# Fitting a minibinder to a bdelloid DED domain

The site on this DED domain-containing protein from Bdelloidea posed a problem of mixed chemistry: exposed aromatic and aliphatic side chains lay among aspartates and arginines. A binder had to cover the oily surface while leaving the nearby charges hydrated or paired.

Target sequence: MDQNSLRLRTLLIDIGDKLSNDDRITLGFLLADDVPRRDLDTIARDKRTSMNIIWETLINRQKITPENVDYLILRLENIRRMDLVRQLKQYSSTVKSGNPVVKSSTSSDLFNRIDP

Starting 70-residue minibinder: PSEEERKAEQIAKVLDAHYEMAEIAKEEGLAEARKKLEKRIRELNEENPLMPEVLRNARRIADAWFRMNQ

A model of the two together, with the target as the first chain:
Amino acid sequence: MDQNSLRLRTLLIDIGDKLSNDDRITLGFLLADDVPRRDLDTIARDKRTSMNIIWETLINRQKITPENVDYLILRLENIRRMDLVRQLKQYSSTVKSGNPVVKSSTSSDLFNRIDP
Amino acid sequence: PSEEERKAEQIAKVLDAHYEMAEIAKEEGLAEARKKLEKRIRELNEENPLMPEVLRNARRIADAWFRMNQ
């Protein structure tokens, strides 16, 4: 598995774990054009596995790629999860700064790189 | 039915209403779609009182969707 794809999936799992039930339902509707209705229907019943299915669908349809998470940033912004938007922007900034992370730092190292 | 099953059923009805509103917005515009959505949610609540959490979700969904599509 490509290291960038693994890092993206790890990030998405972490974001999914931080979403409340209300957040998942709201976000799911903002994904409706790109995710089959039956996957969205599972959100009301199951918090963890429903997000993993949705993430895989969005990756397979290339709505979310290791190089571009703007699709998700916009939608998290519209559900007002600005803490998660910030997390995604930090990830995106690392990728766009031209730092080809073949040997990427762990997500905890990203906190240590915050510039005063 | 259990409270969780009742909540899931109510969420599904709210999502149905939002899907219908999304289609109406394409043909009639965002303002008309919003009016019809608010009416539909009110009707659902009158038929069988929606849980406070479900009403809160319905409003969050509408607000987020209309902001994204302006």

All structures, and all effects on binding, were computed rather than measured.

Binder helix 1 ran past target I25, F29, A32, R37 and L40, while helix 3 reached from target D22 across T26, F29 and L30 to N78. Each mutant was made from, and compared with, the parent sequence, meaning the best design at that point.

## Helix 1 beside target R37

All told, the Y19D/R67Y mutant was predicted to bind far more weakly than the starting design. Binder Y19 had rested against target A32, R37 and L40, and binder R67 had sat near target R80. The mutant could not be placed reliably on the target. Losing the ring at position 19 may have hurt, but the replacements were not separated.

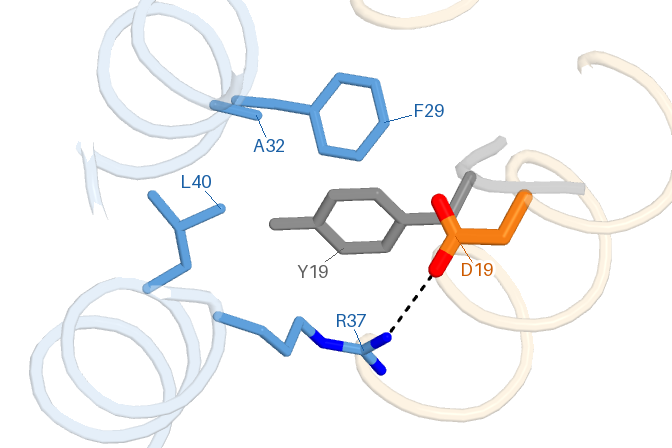
Y19D, with the old side chain in gray, the new one in orange, and target F29, A32, R37 and L40 in blue. These views use one predicted model apiece and draw its polar contacts as dashes; only those that persist from model to model count as bonds in the text.

Mutant Y19W was flagged up in predicted affinity and became the parent sequence. The tryptophan kept the tyrosine's partners and also reached target F29, while binder R60 gained contact with target D23. In this background, the broader ring may have covered the patch more fully.

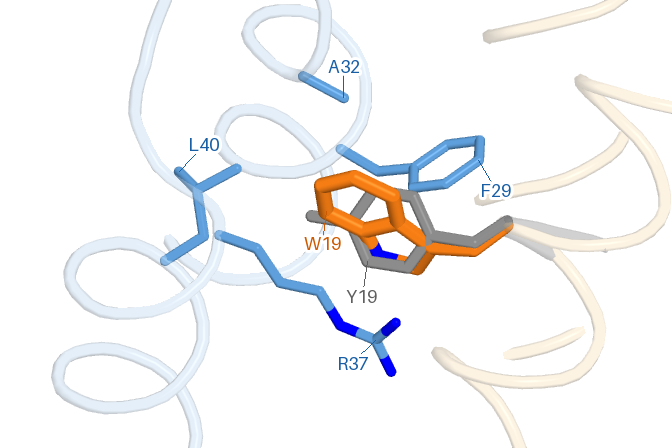
Y19W beside target F29, A32, R37 and L40.

## Helix 3 along target D22 to L30

The binder with A64L was expected to bind far less avidly than the parent sequence. Binder A64 had sat against target L30, and with leucine no dependable complex emerged. There was probably room here for a methyl group but not for a branched chain.

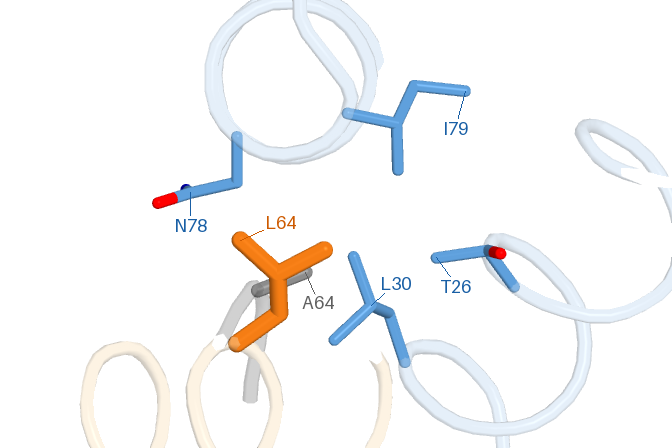
A64L among target T26, L30, N78 and I79.

Overall, the I61Q mutant was modelled as binding far more weakly. Glutamine touched target I25, T26 and F29, as isoleucine had. Elsewhere, binder N57 gained a hydrogen bond to target D22 and binder R60 left target D23. The likely cost was burying a polar amide where hydrocarbon had been.

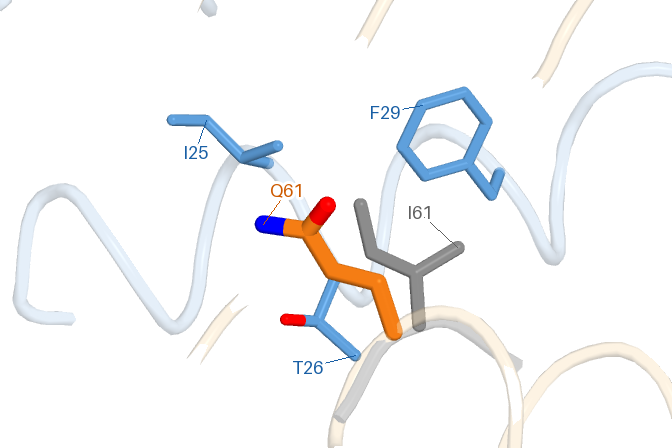
I61Q with target I25, T26 and F29.

For N57L, predicted affinity went sharply up, and the replacement was carried forward. Asparagine had only grazed target D22, I25 and T26, whereas leucine settled against D22 and I25. It plausibly extended the nonpolar face of helix 3 by a turn, covering target I25 as a short amide could not.

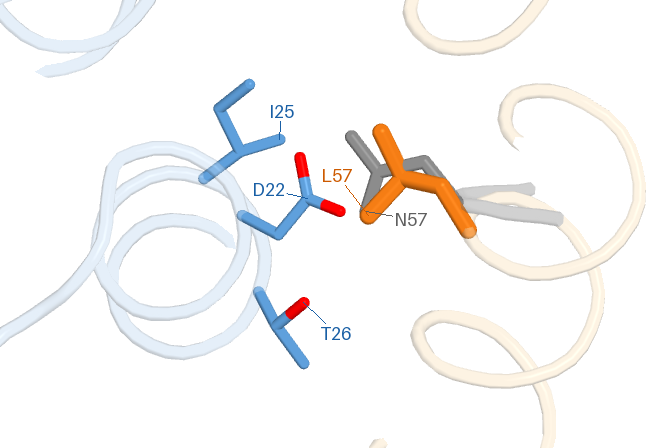
N57L with target D22, I25 and T26.

With W65E, the binder was expected to hold the target less avidly than the parent sequence. The indole had lain on target F29 and L30, which glutamate scarcely reached. Binder M21 also lost target F29, although binder L15 gained it and binder M68 gained target L74. A carboxylate was presumably a poor cover for this hydrophobic patch.

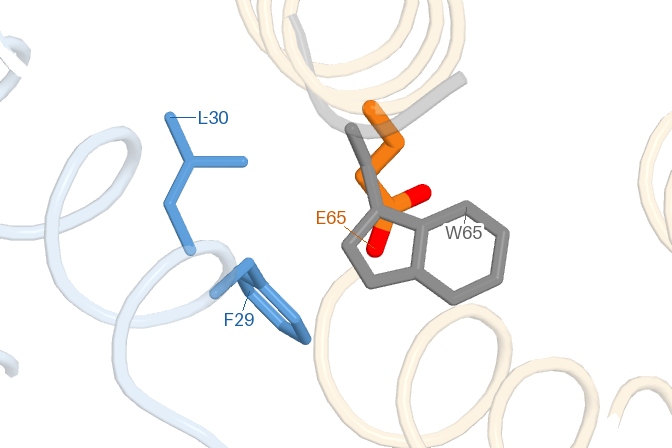
W65E beside target F29 and L30.

## Helix 1 and the flank at target N78

Taken together, H18Y and R67Y gave far weaker predicted binding. Binder position 18 stayed on target F29. Binder R67 had hydrogen-bonded to the side chain and backbone of target N78, and tyrosine kept the contact without those bonds. That loss may have contributed, though this mutant could not apportion the blame.

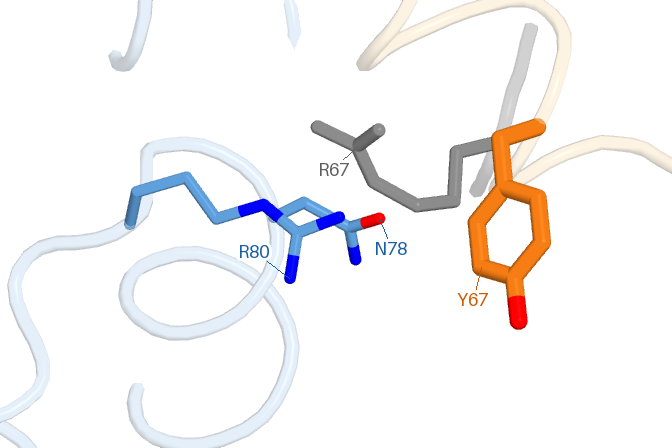
R67Y near target N78 and R80.

Mutant W19Y/E27K registered a rise in computed affinity, and both replacements entered the parent sequence. The restored tyrosine touched target F29, A32 and R37 but gave up L40. Binder position 27, in helix 1, had no lasting target contact with either charge. These contacts did not explain the gain, particularly as tryptophan had been favored earlier, and neither replacement could be credited alone.

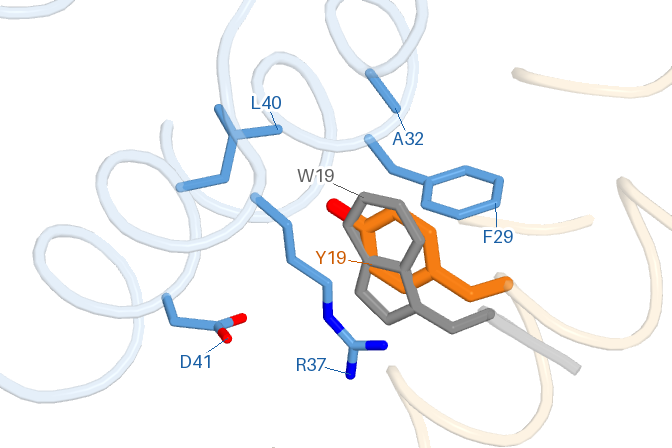
W19Y among target F29, A32, R37, L40 and D41.

The E4A binder was expected to bind about as avidly as the parent sequence and was not kept. Alanine removed a salt bridge between the start of helix 1 and target K47. Exposed ion pairs often contribute little, because water solvates the separated charges well, and that may have applied here.

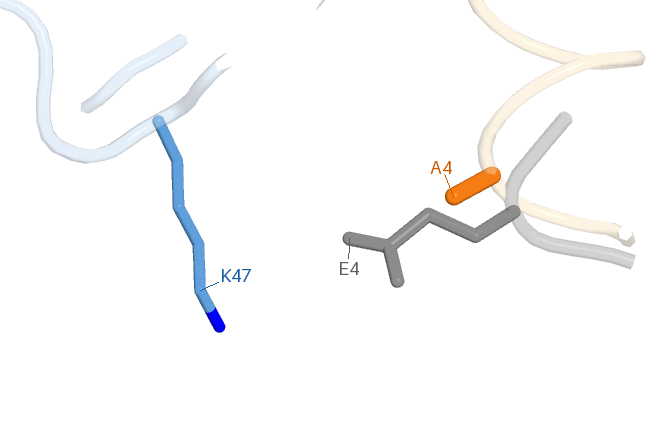
E4A and target K47.

On balance, the L15A/M68I mutant bound far more weakly in the predictions. Binder position 15 shifted from target I25 to F29 and R37, while position 68, late in helix 3, exchanged target L30 for L74 and kept R75 and N78. Around target F29, binder I11 and V14 took over from Y19 and M21. This suggested a less favorable seating of helix 1, which either replacement could have caused.

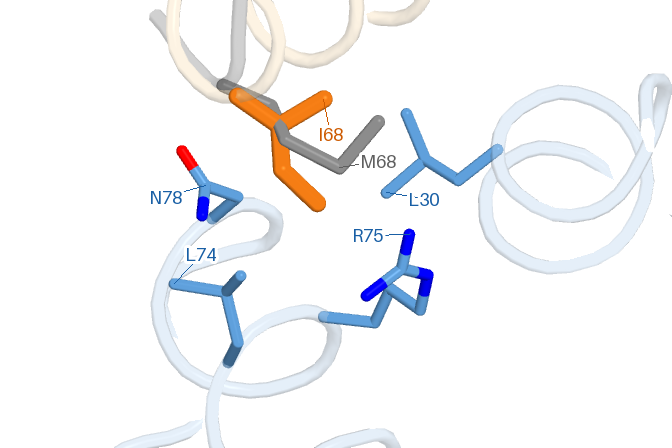
M68I among target L30, L74, R75 and N78.

## The acidic edge and target F29

Predicted affinity stayed essentially flat for R60G, and the parent sequence stood. Binder R60, in helix 3, had touched target T26, formed a salt bridge with target D23 and hydrogen-bonded to the backbone of target I79. Glycine only brushed target T26. Those interactions may have done little more than repay the cost of ordering and desolvating an arginine.

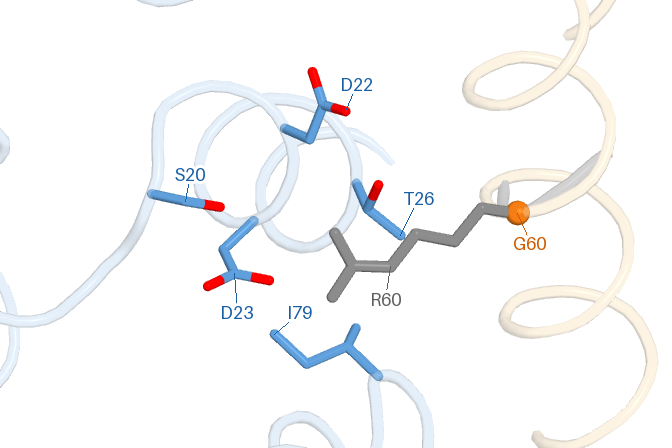
R60G with target S20, D22, D23, T26 and I79.

The binder with H18Y alone was expected to bind less avidly than the parent sequence. Both rings lay against target F29, so the contacts offered no clear cause, though tyrosine may have been too long for the space. The drop was smaller than with H18Y/R67Y, hinting at an added cost from R67Y, but the parent sequences differed.

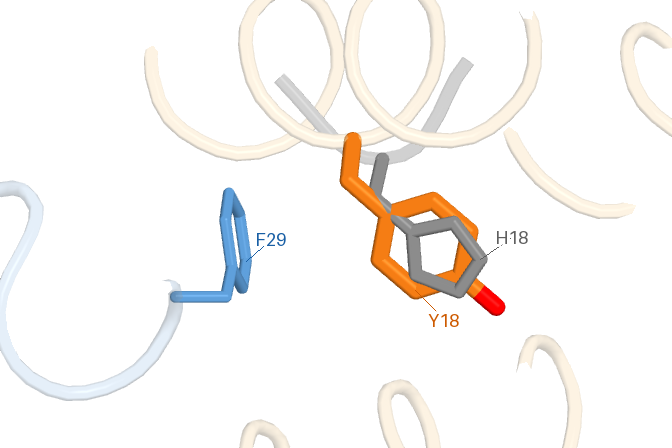
H18Y beside target F29.

All told, the E4T/R60E mutant was predicted to bind much like the parent sequence, which was retained. The salt bridges to target K47 and D23 both disappeared, and binder E60 sat near the like charge of target D22. Tolerance even of a charge reversal supported the view that these positions added little.

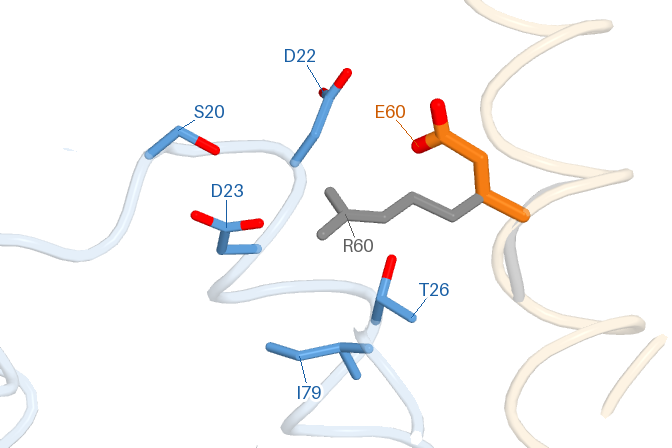
R60E with target S20, D22, D23, T26 and I79.

Mutant E9K/H18L came out roughly level in computed affinity and was not carried forward. Binder position 9 had no persistent target partner before or after. Leucine at 18 kept the contact with target F29, while binder R60 lost target T26. An aromatic ring therefore seemed unnecessary at 18, unless E9K masked a loss.

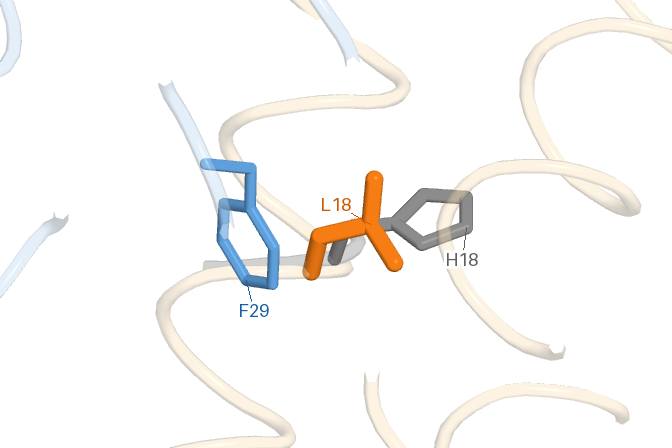
H18L beside target F29.

## The face of helix 3 and its polar border

With L57R and A64L, the binder was expected to bind far less avidly than the parent sequence. Binder L57 had covered target D22 and I25, and binder A64 had nestled against target L30 and I79. No trustworthy binding mode was found for the mutant. Since A64L alone had done similar damage earlier, little could be inferred about arginine at 57.

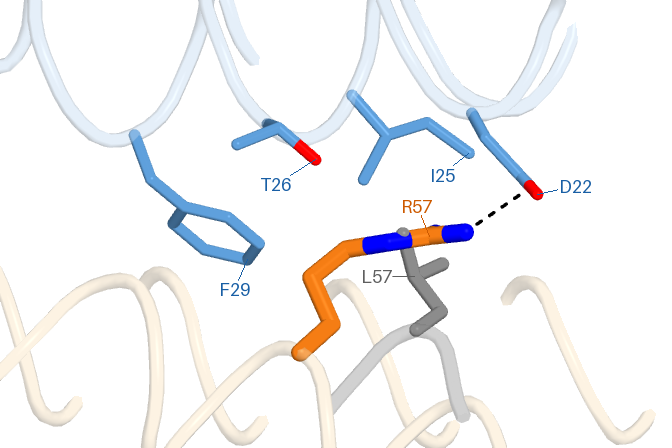
L57R among target D22, I25, T26 and F29.

Overall, the I61N/R67S mutant was modelled as a far weaker binder. Asparagine at 61 hydrogen-bonded to target T26 but lost the isoleucine's contact with target F29. Serine at 67 hydrogen-bonded to target N78 but no longer reached R80. By analogy with I61Q, polarity at 61 was the likelier cause, though it was not isolated here.

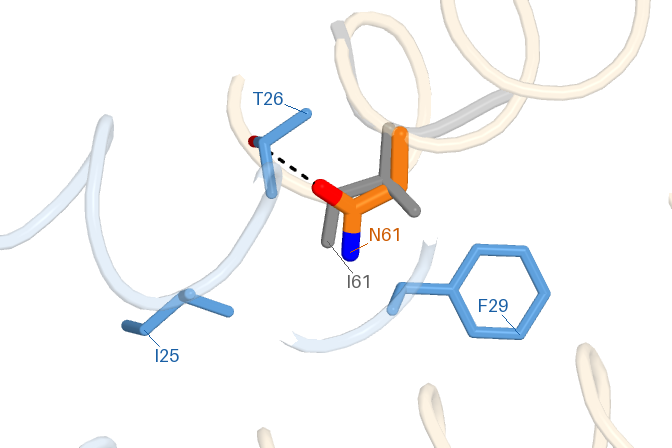
I61N with target I25, T26 and F29.

For R67E, predicted affinity was about flat, and the arginine was retained. Glutamate turned a like-charge approach to target R80 into a salt bridge but gave up the arginine's contacts with target N78, which gained a hydrogen bond from the backbone of binder M68. The gains and losses may have cancelled.

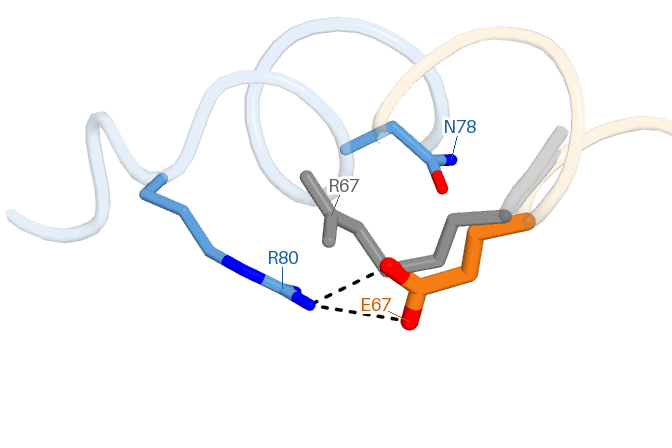
R67E near target N78 and R80.

The I61A binder was expected to bind less avidly than the parent sequence. Alanine still touched target F29 but lost T26, and binder L57 slipped off target I25. Binder V14 and L15 also replaced Y19 and M21 against target F29. The penalty was milder than for I61Q in an earlier background, suggesting that underfilling this site cost less than making it polar.

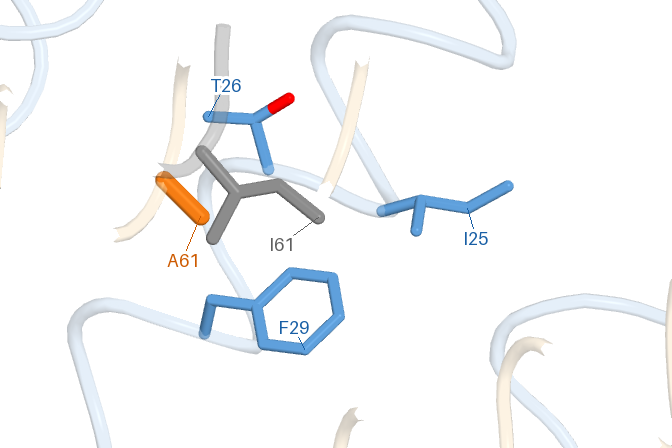
I61A with target I25, T26 and F29.

All told, the R60N mutant was predicted to bind about as well as the parent sequence and was not adopted. Asparagine lost the links to target D23 and I79 and only skimmed T26. As with glycine and glutamate, the arginine's contacts appeared dispensable.

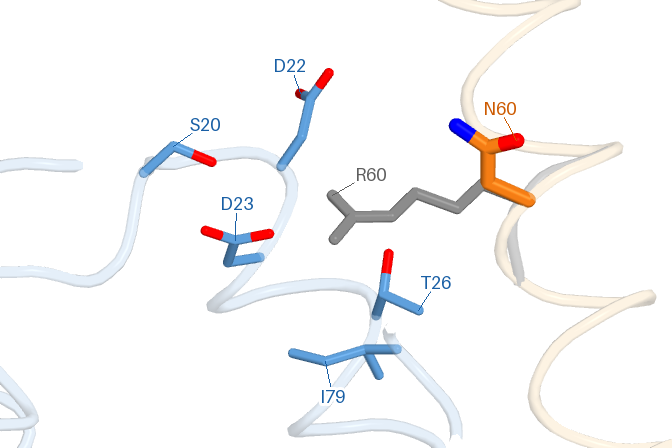
R60N with target S20, D22, D23, T26 and I79.

## The whole interface

The best design of the series differed from the start by E27K and N57L, position 19 having returned to tyrosine. Its interface was modelled with confidence, and its predicted binding was far stronger than that of the starting design.

Final sequence: PSEEERKAEQIAKVLDAHYEMAEIAKKEGLAEARKKLEKRIRELNEENPLMPEVLRLARRIADAWFRMNQ

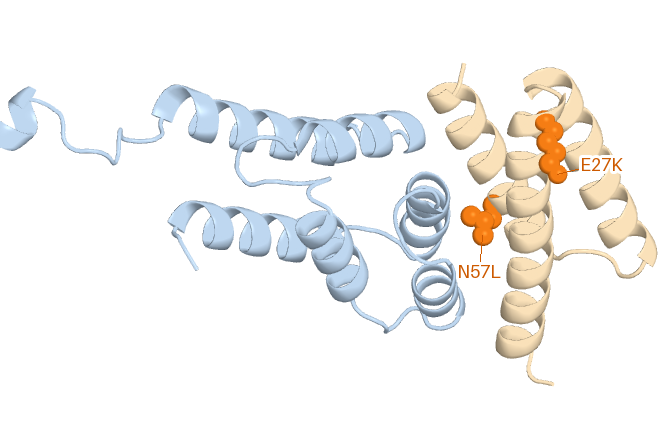
The final complex, with the target in pale blue, the binder in pale orange, and the side chains that differ from the start as orange spheres.

The predictions favored a continuous nonpolar face over target I25, T26, F29 and L30. On binder helix 3, that meant leucine at 57, a space-filling aliphatic residue such as isoleucine at 61, a small alanine at 64 and a large hydrophobic residue such as tryptophan at 65. On helix 1, they favored an aromatic ring at 19, with no consistent preference between tyrosine and tryptophan, and histidine or possibly leucine at 18. Binder L15 and M68 seemed worth keeping, although they were tested only together, and any benefit of K27 was not isolated.

Peripheral salt bridges were negotiable: removing them at binder positions 4 and 60, or adding one at 67, left predicted binding about the same. The changes to avoid were a polar or undersized side chain at 61, bulk at 64, an acid at 65 and tyrosine at 18, along with aspartate at 19 and tyrosine at 67 on the weaker evidence of double mutants.